Student: The target is a type II toxin-antitoxin system MqsR family toxin from Gammaproteobacteria.

Target sequence: MPYYSLETIHEVAKDENKIFLSRLAQRDASNLGYTKKDIAACLKELNNSNFINTQKYNRIVMDAYRISCQVSSGNRDDIYIKLKLTSEYKVVISLGSFHLSR

Starting nanobody: QVQLQESGGGLVQAGGSLRLSCTASGRSISVFAMGWFRQAPGKDREFVAAISGSGSYTDNAGSVKGRFTISRDNAKNTVYLQMNSLKPEDTAVYYCAALVALRGPTVDDVLYWGQGTQVTVSS

The two are predicted to dock like this:
């Protein structure tokens, strides 16, 4: 069971401007050819069957997922996503990871 | 902007029941997880119960499992806490909360707080 609400993730992902990537996640997504529109589409498809585990580091809680995503150029990749929802100021999705699942 | 208003608190004897309500205004809460926290005198706010936006998933703190039931009616923009078999240790101010997390959320997962309603359970 994910720590963060999937229903909220799906709603927030309707606005790609509410998706923020770490420097590492942005590099990996760019190298794979994913735009924020592609990432938003992938996040809207997350469900409980994609959930791997919840990871806790100091005061940060993140959920990890594995999902088949499609880049707009047509390829499908098996992607590892690590994410959190923020509750300060406004609700956004913060991605810690977006890379090929090994 | 979301404003959350609790109601239904009061004084009740041990073994009794109360139903708390939390009505939201400003925007729909149907896409938010919702929950209840409580704060007893001299203690920190603690998690009581959480419910998913659709109502399909609920979680309860261990101390209230089997006694408290969280529910929601999205058409009325309202969340409920049915409290049965009340004990003196349930005495607290109860706060409605909009949440980003469902599984044992903490105060750090709260987007919006209600104003609180007092529940007092006498022995």
């Amino acid at each position: 069971m994910p720590y963060y609400s999937l229903e909220t993730i799906h709603e927030v992902a309707k606005d790609e401007n509410k998706i923020f990537l770490s420097r590492l996640a942005q590099r990996d997504a760019s190298n794979l050819g994913y735009t924020k529109k592609d990432i938003a589409a992938c996040l809207k498809e997350l469900n409980n069957s994609n959930f791997i585990n919840t990871q806790k580091y100091n005061r940060i809680v993140m959920d990890a997922y594995r999902i088949s995503c499609q880049v707009s150029s047509g390829n499908r990749d098996d992607i590892y996503i690590k994410l959190k929802l923020t509750s300060e100021y406004k609700v956004v999705i913060s991605l810690g990871s977006f890379h090929l699942s090994r | 902007q979301v404003q959350l208003q609790e109601s239904g608190g009061g004084l009740v004897q041990a073994g009794g029941s109360l139903r708390l309500s939390c009505t939201a205004s400003g925007r729909s809460i149907s896409v938010f997880a919702m929950g209840w926290f409580r704060q007893a005198p001299g203690k920190d706010r603690e998690f009581v119960a959480a419910i998913s936006g659709s109502g399909s998933y609920t979680d309860n703190a261990g101390s209230v499992k089997g006694r408290f039931t969280i529910s929601r009616d999205n058409a009325k923009n309202t969340v409920y806490l049915q409290m049965n078999s009340l004990k003196p240790e349930d005495t607290a101010v109860y706060y409605c909360a909009a949440l980003v997390a469902l599984r044992g959320p903490t105060v750090d997962d709260v987007l919006y707080w209600g104003q609180g309603t007092q529940v007092t359970v006498s022995s």

Tutor: Every structure and outcome here is a computed prediction, and none has been checked by experiment.

Student: Numbering sequentially along each chain, what happens with valine in place of Leu102 and glutamate in place of Asp108, both in the nanobody's CDR3?

Tutor: This design is predicted to bind better, so both swaps are kept. Valine preserves the backbone pairing with target Tyr3 and the contact with Ser5, while glutamate preserves the backbone hydrogen bond to target Ser87. Binder Val31 gains a backbone pairing with target Thr8, but the gain can't be assigned to either swap.

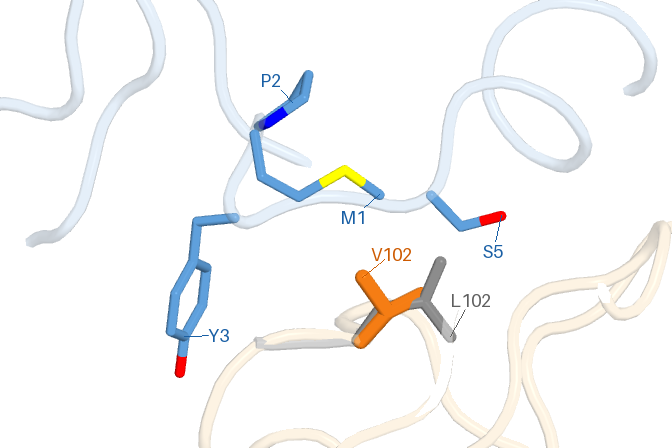
Valine in place of Leu102 near target Met1, Pro2, Tyr3 and Ser5, with the old side chain gray, the new one orange and target residues blue. Each close-up shows one of several predicted models, with close polar atoms joined by dashes; the text counts only contacts that most of the models share.

Student: And methionine in place of Ser52, in CDR2?

Tutor: It is inferior by the score, and serine stays. Serine only grazes target Glu7, whereas methionine reaches target Met1. A long, greasy side chain may suit the acidic neighborhood poorly, though the contacts don't establish that.

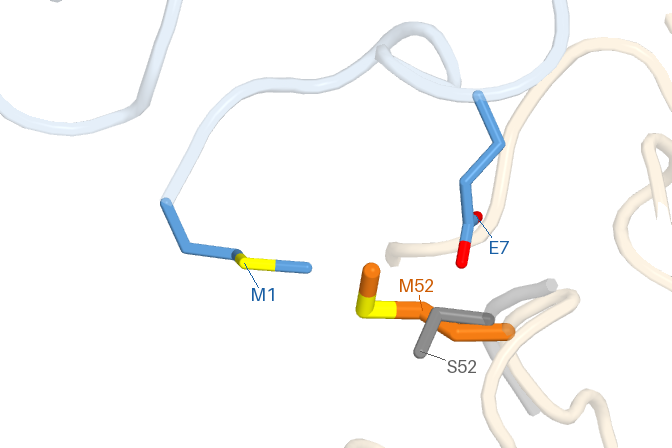
Methionine in place of Ser52, with target Met1 and Glu7.

Student: What about histidine in place of Ser30, in CDR1?

Tutor: The score is essentially level, so the best design so far stands. Both side chains sit at the fringe of target Glu7, and the ring finds nothing more to hold.

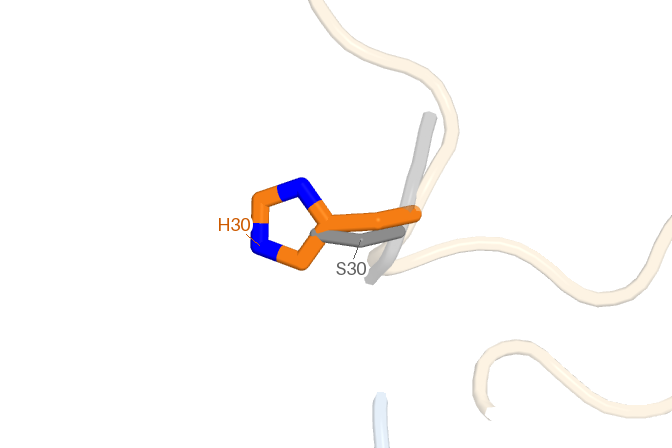
Histidine in place of Ser30, with no target residue near enough to draw.

Student: Suppose we combine asparagine in place of Ser30, tryptophan in place of Phe32, glycine in place of Ser54 and serine in place of Arg103.

Tutor: That is expected to hurt badly, and no reliable binding arrangement emerges. Binder residues 30 and 32 were marginal, but Ser54 hydrogen-bonded to target Glu7. Binder Arg103 lay against target Met1 and Tyr3, bonding to Thr54 and the Met1 backbone. Shortening those two side chains is a plausible cause, although no swap is isolated.

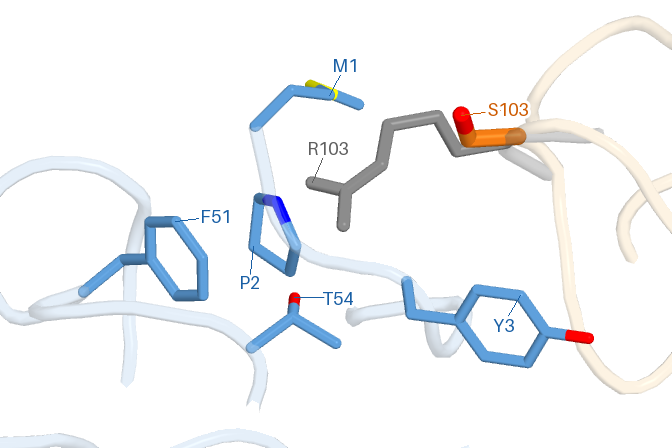
Serine in place of Arg103, overlaid on the earlier pose, with target Met1, Pro2, Tyr3, Phe51 and Thr54.

Student: How about isoleucine in place of Val100 with asparagine in place of Leu111, in CDR3?

Tutor: The pair is predicted to bind worse and is dropped. Isoleucine retains valine's contacts with target Tyr4, Ser5, Leu85 and Ser87, adding Thr86 and Tyr89. Asparagine trades leucine's contact with target Ser87 and Val91 for a bond to the Ser87 backbone and contact with Tyr89. Binder Phe32 also reaches Tyr89, while Glu108 loses its bond to Ser87. Touching more of the target need not mean fitting it better.

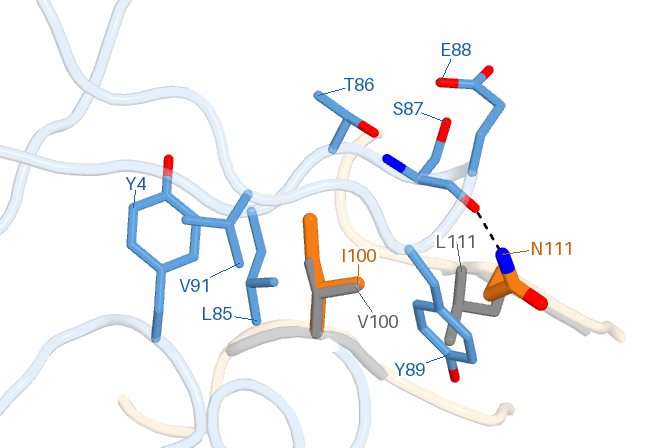
Isoleucine in place of Val100 and asparagine in place of Leu111, with target residues including Tyr4, Leu85, Ser87, Tyr89 and Val91.

Student: What does alanine in place of Ser30 do?

Tutor: It makes no real difference to the score and isn't adopted. Alanine skims target Glu7 as serine does, suggesting the hydroxyl contributes little.

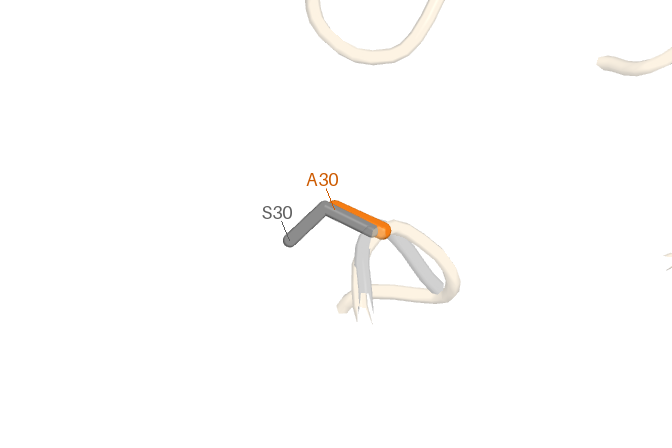
Alanine in place of Ser30, with no target residue within drawing range.

Student: And lysine in place of Tyr57, in CDR2?

Tutor: Predicted binding is far worse, so tyrosine remains. Its ring rests against target Met1, and with lysine the complex can't be placed with confidence. A flexible, charged side chain is probably a poor substitute for a broad surface beside methionine.

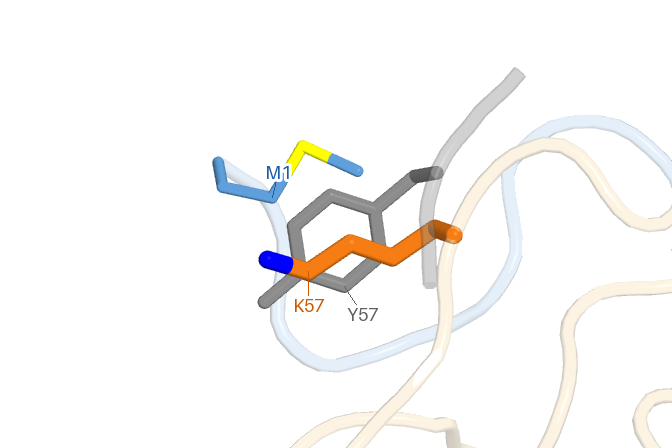
Lysine in place of Tyr57, with target Met1.

Student: What if we use tryptophan in place of Tyr57, alanine in place of Val100, aspartate in place of Pro105 and isoleucine in place of Val110?

Tutor: This design is far inferior by the score, with no dependable pose. Binder Pro105 and Val110 only brushed target Tyr3 and Ser87, respectively. Tyr57 covered target Met1, and Val100 nestled among target Tyr4, Leu85 and Ser87. Alanine could leave a hydrophobic gap there, but the other swaps may share the blame.

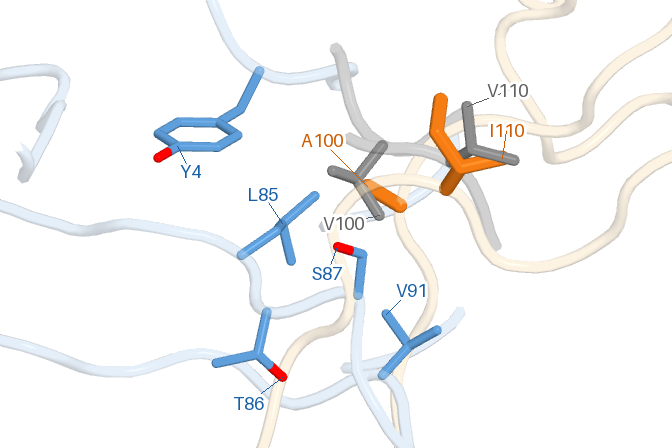
Alanine in place of Val100 and isoleucine in place of Val110, overlaid on the earlier pose, with target Tyr4, Leu85, Thr86, Ser87 and Val91.

Student: Take serine in place of Gly53, serine in place of Tyr57, aspartate in place of Glu108 and asparagine in place of Asp109.

Tutor: Together they are expected to hurt greatly, and the docking becomes uncertain. The backbones of binder Gly53 and Glu108 bonded to target Glu7 and Ser87, respectively. Tyr57 met target Met1, and Asp109 leaned on and hydrogen-bonded to target Tyr3. With so many sites altered, the cause is unresolved.

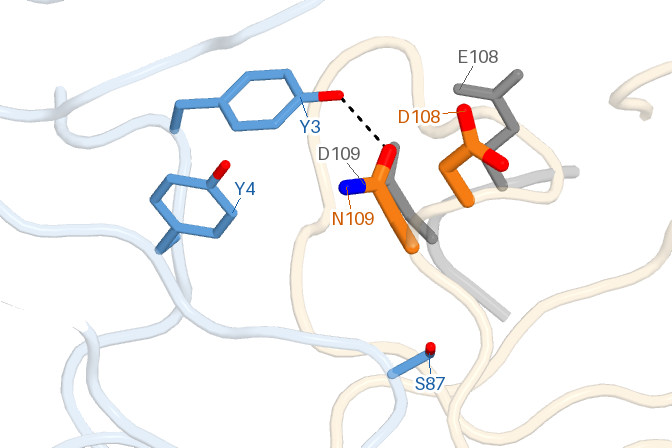
Asparagine in place of Asp109 and aspartate in place of Glu108, with target Tyr3, Tyr4 and Ser87.

Student: What about lysine in place of Arg27, threonine in place of Val31, isoleucine in place of Ala101 and proline in place of Asp109?

Tutor: The design is predicted to bind much worse, again without a trustworthy pose. In CDR1, Arg27 formed a salt bridge with target Glu11, while Val31 touched Glu11 and bonded to Thr8. Binder Ala101 and Asp109 both lay against target Tyr3. Proline can't reproduce aspartate's side-chain hydrogen bonding and isoleucine may crowd the ring, but neither is tested alone.

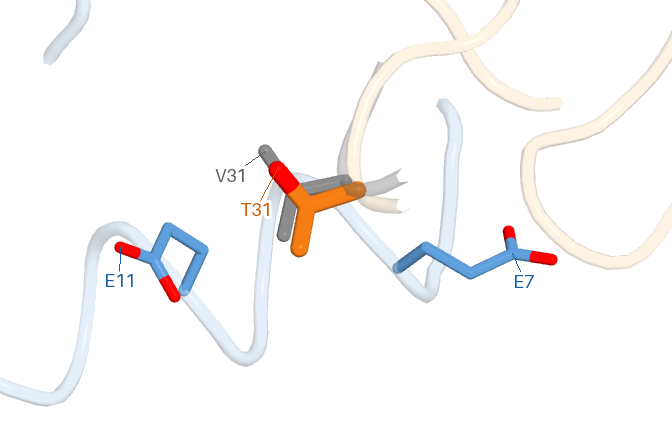
Threonine in place of Val31, overlaid on the earlier pose, with target Glu7 and Glu11.

Student: And histidine in place of Gly53 by itself?

Tutor: It is markedly inferior by the score, so glycine stays. Glycine bonds to target Glu7 through its backbone. Histidine also bonds to Glu7 and presses against it, but binder Ser54 loses its bonds to that glutamate, and Val31 loses its backbone pairing with target Thr8. The bulk seems to displace its neighbors from the target helix.

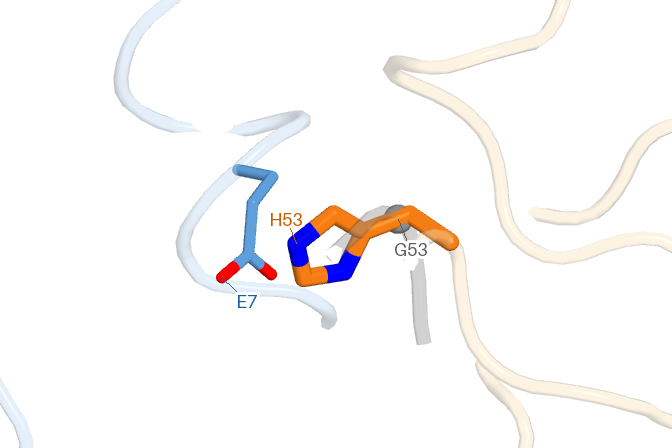
Histidine in place of Gly53, with target Glu7.

Student: How does threonine in place of Ser30 fare?

Tutor: It is expected neither to help nor to hurt, and serine is retained. The faint contact with target Glu7 fades, consistent with a position that does little at the interface.

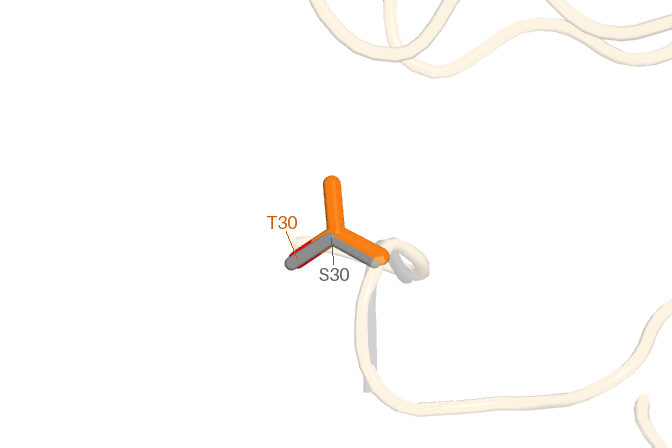
Threonine in place of Ser30, with no target residue close enough to show.

Student: What about serine in place of Leu111?

Tutor: This is superior by the score and becomes the best design so far. Leucine lay against target Ser87 and Val91; serine hydrogen-bonds to the Ser87 backbone and to Tyr89, also resting against the latter. Binder Phe32 and Val100 now reach Tyr89, and Val100 shifts from Ser87 to Thr86, though Glu108 loses its bond to Ser87. A small hydroxyl group apparently suits this polar spot. Asparagine made some similar contacts in an inferior design, but it is larger and came with Ile100.

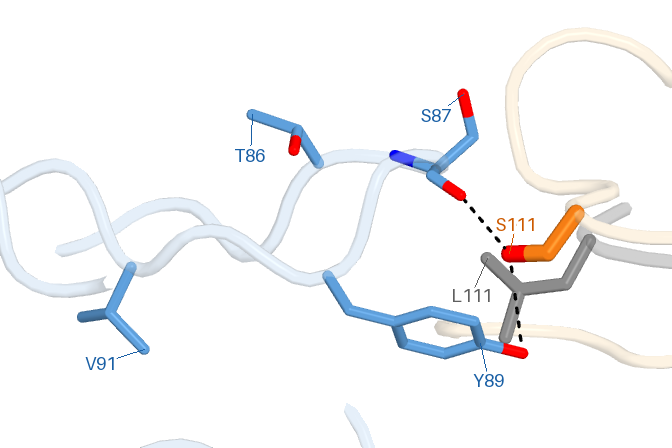
Serine in place of Leu111, with target Thr86, Ser87, Tyr89 and Val91.

Student: Now consider tryptophan in place of Phe32, isoleucine in place of Val100, glycine in place of Val102 and asparagine in place of Asp109.

Tutor: Predicted binding is much worse, and no convincing pose remains. Binder Phe32 touched target Thr8 and Tyr89, and Val100 sat among target Tyr4, Leu85, Thr86 and Tyr89, so larger residues might crowd that patch. Binder Val102 and Asp109 both bonded to target Tyr3, a grip that flexible glycine or neutral asparagine might loosen. These possibilities can't be separated.

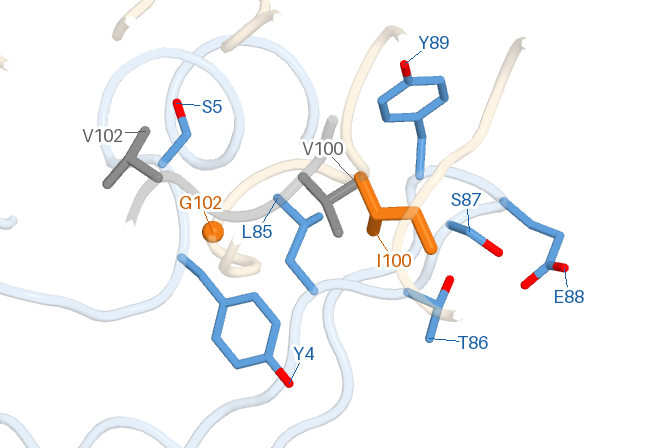
Isoleucine in place of Val100 and glycine in place of Val102, overlaid on the earlier pose, with target residues including Tyr4, Ser5, Leu85 and Tyr89.

Student: And leucine in place of Tyr57 with threonine in place of Ser111?

Tutor: The pair is expected to hurt considerably and isn't kept. Leucine still touches target Met1. Threonine still bonds to the target's Ser87 backbone and touches Tyr89, but lacks serine's hydrogen bond to that tyrosine. Binder Val100 also loses target Thr86, and Val102 its backbone pairing with target Tyr3. Either swap could be unsettling CDR3.

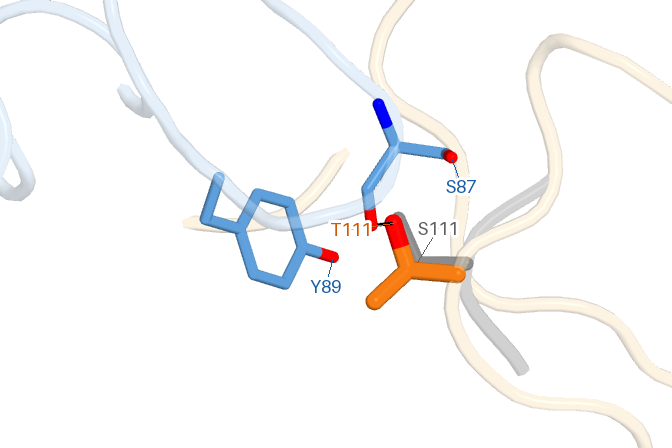
Threonine in place of Ser111, with target Ser87 and Tyr89.

Student: What comes of proline in place of Val31, asparagine in place of Ser52, valine in place of Leu99 and aspartate in place of Glu108?

Tutor: This design is predicted to bind better, and all four swaps are kept. Proline preserves valine's backbone bonds to target Thr8 and contact with Glu11, perhaps while stiffening CDR1. Asparagine settles against target Glu7, which serine only grazed. Binder residue 99 still has no stable target contact, and 108, back to its starting aspartate, remains marginal. Binder Phe32 gains target Glu11, and Val102 regains Ser5. The credit belongs to the combination.

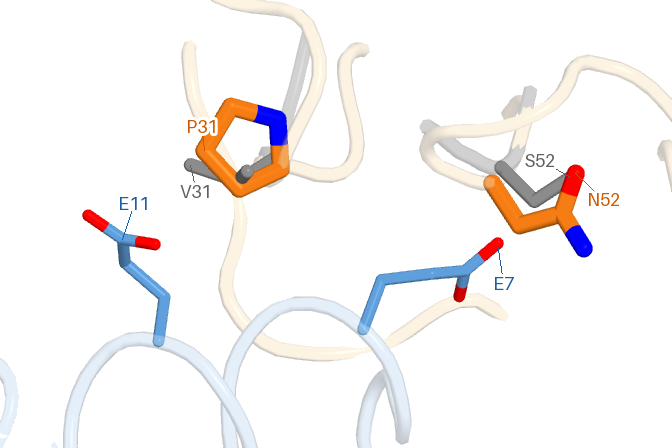
Proline in place of Val31 and asparagine in place of Ser52, with target Glu7 and Glu11.

Student: Which design is best overall?

Tutor: That last one, which is far superior to the start by the score and has a confidently predicted interface. It carries Pro31, Asn52, Val99, Val102 and Ser111.

Final nanobody: QVQLQESGGGLVQAGGSLRLSCTASGRSISPFAMGWFRQAPGKDREFVAAINGSGSYTDNAGSVKGRFTISRDNAKNTVYLQMNSLKPEDTAVYYCAAVVAVRGPTVDDVSYWGQGTQVTVSS

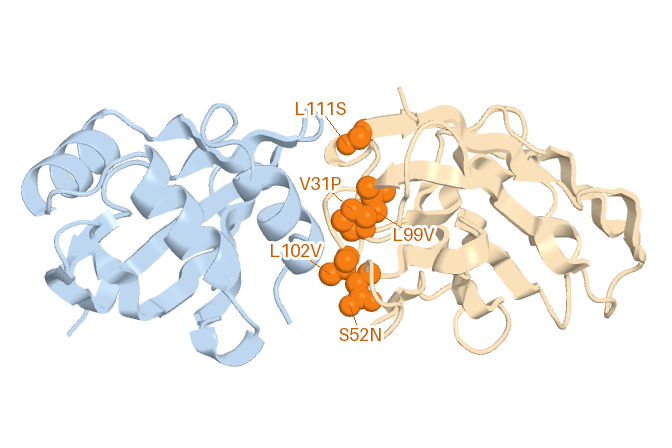
The final complex, with the target pale blue, the binder pale orange and side chains that differ from the start as orange spheres.

Student: So what does this target want from a binder?

Tutor: The predictions favor a CDR3 that pairs backbones with the target's N-terminal loop through Val100 and Val102. Compact, hydrophobic Val100 also sits among target Tyr4, Leu85, Thr86 and Tyr89, beside the hydroxyl of binder Ser111 and the rings of Phe32 and Tyr112. Around target Met1 and Tyr3, they favor retaining aromatic Tyr57, small Ala101, long Arg103 and hydrogen-bonding Asp109, although only Tyr57 among these was changed alone.

Along the target helix, the favored design offers Gly53 and polar Asn52 and Ser54 to Glu7, the Pro31 backbone to Thr8, and positive Arg27 to Glu11. Binder position 30 tolerates histidine, alanine or threonine without gain. The predictions argue against bulk at 53, methionine at 52 and lysine at 57, and against changing several established contacts at once.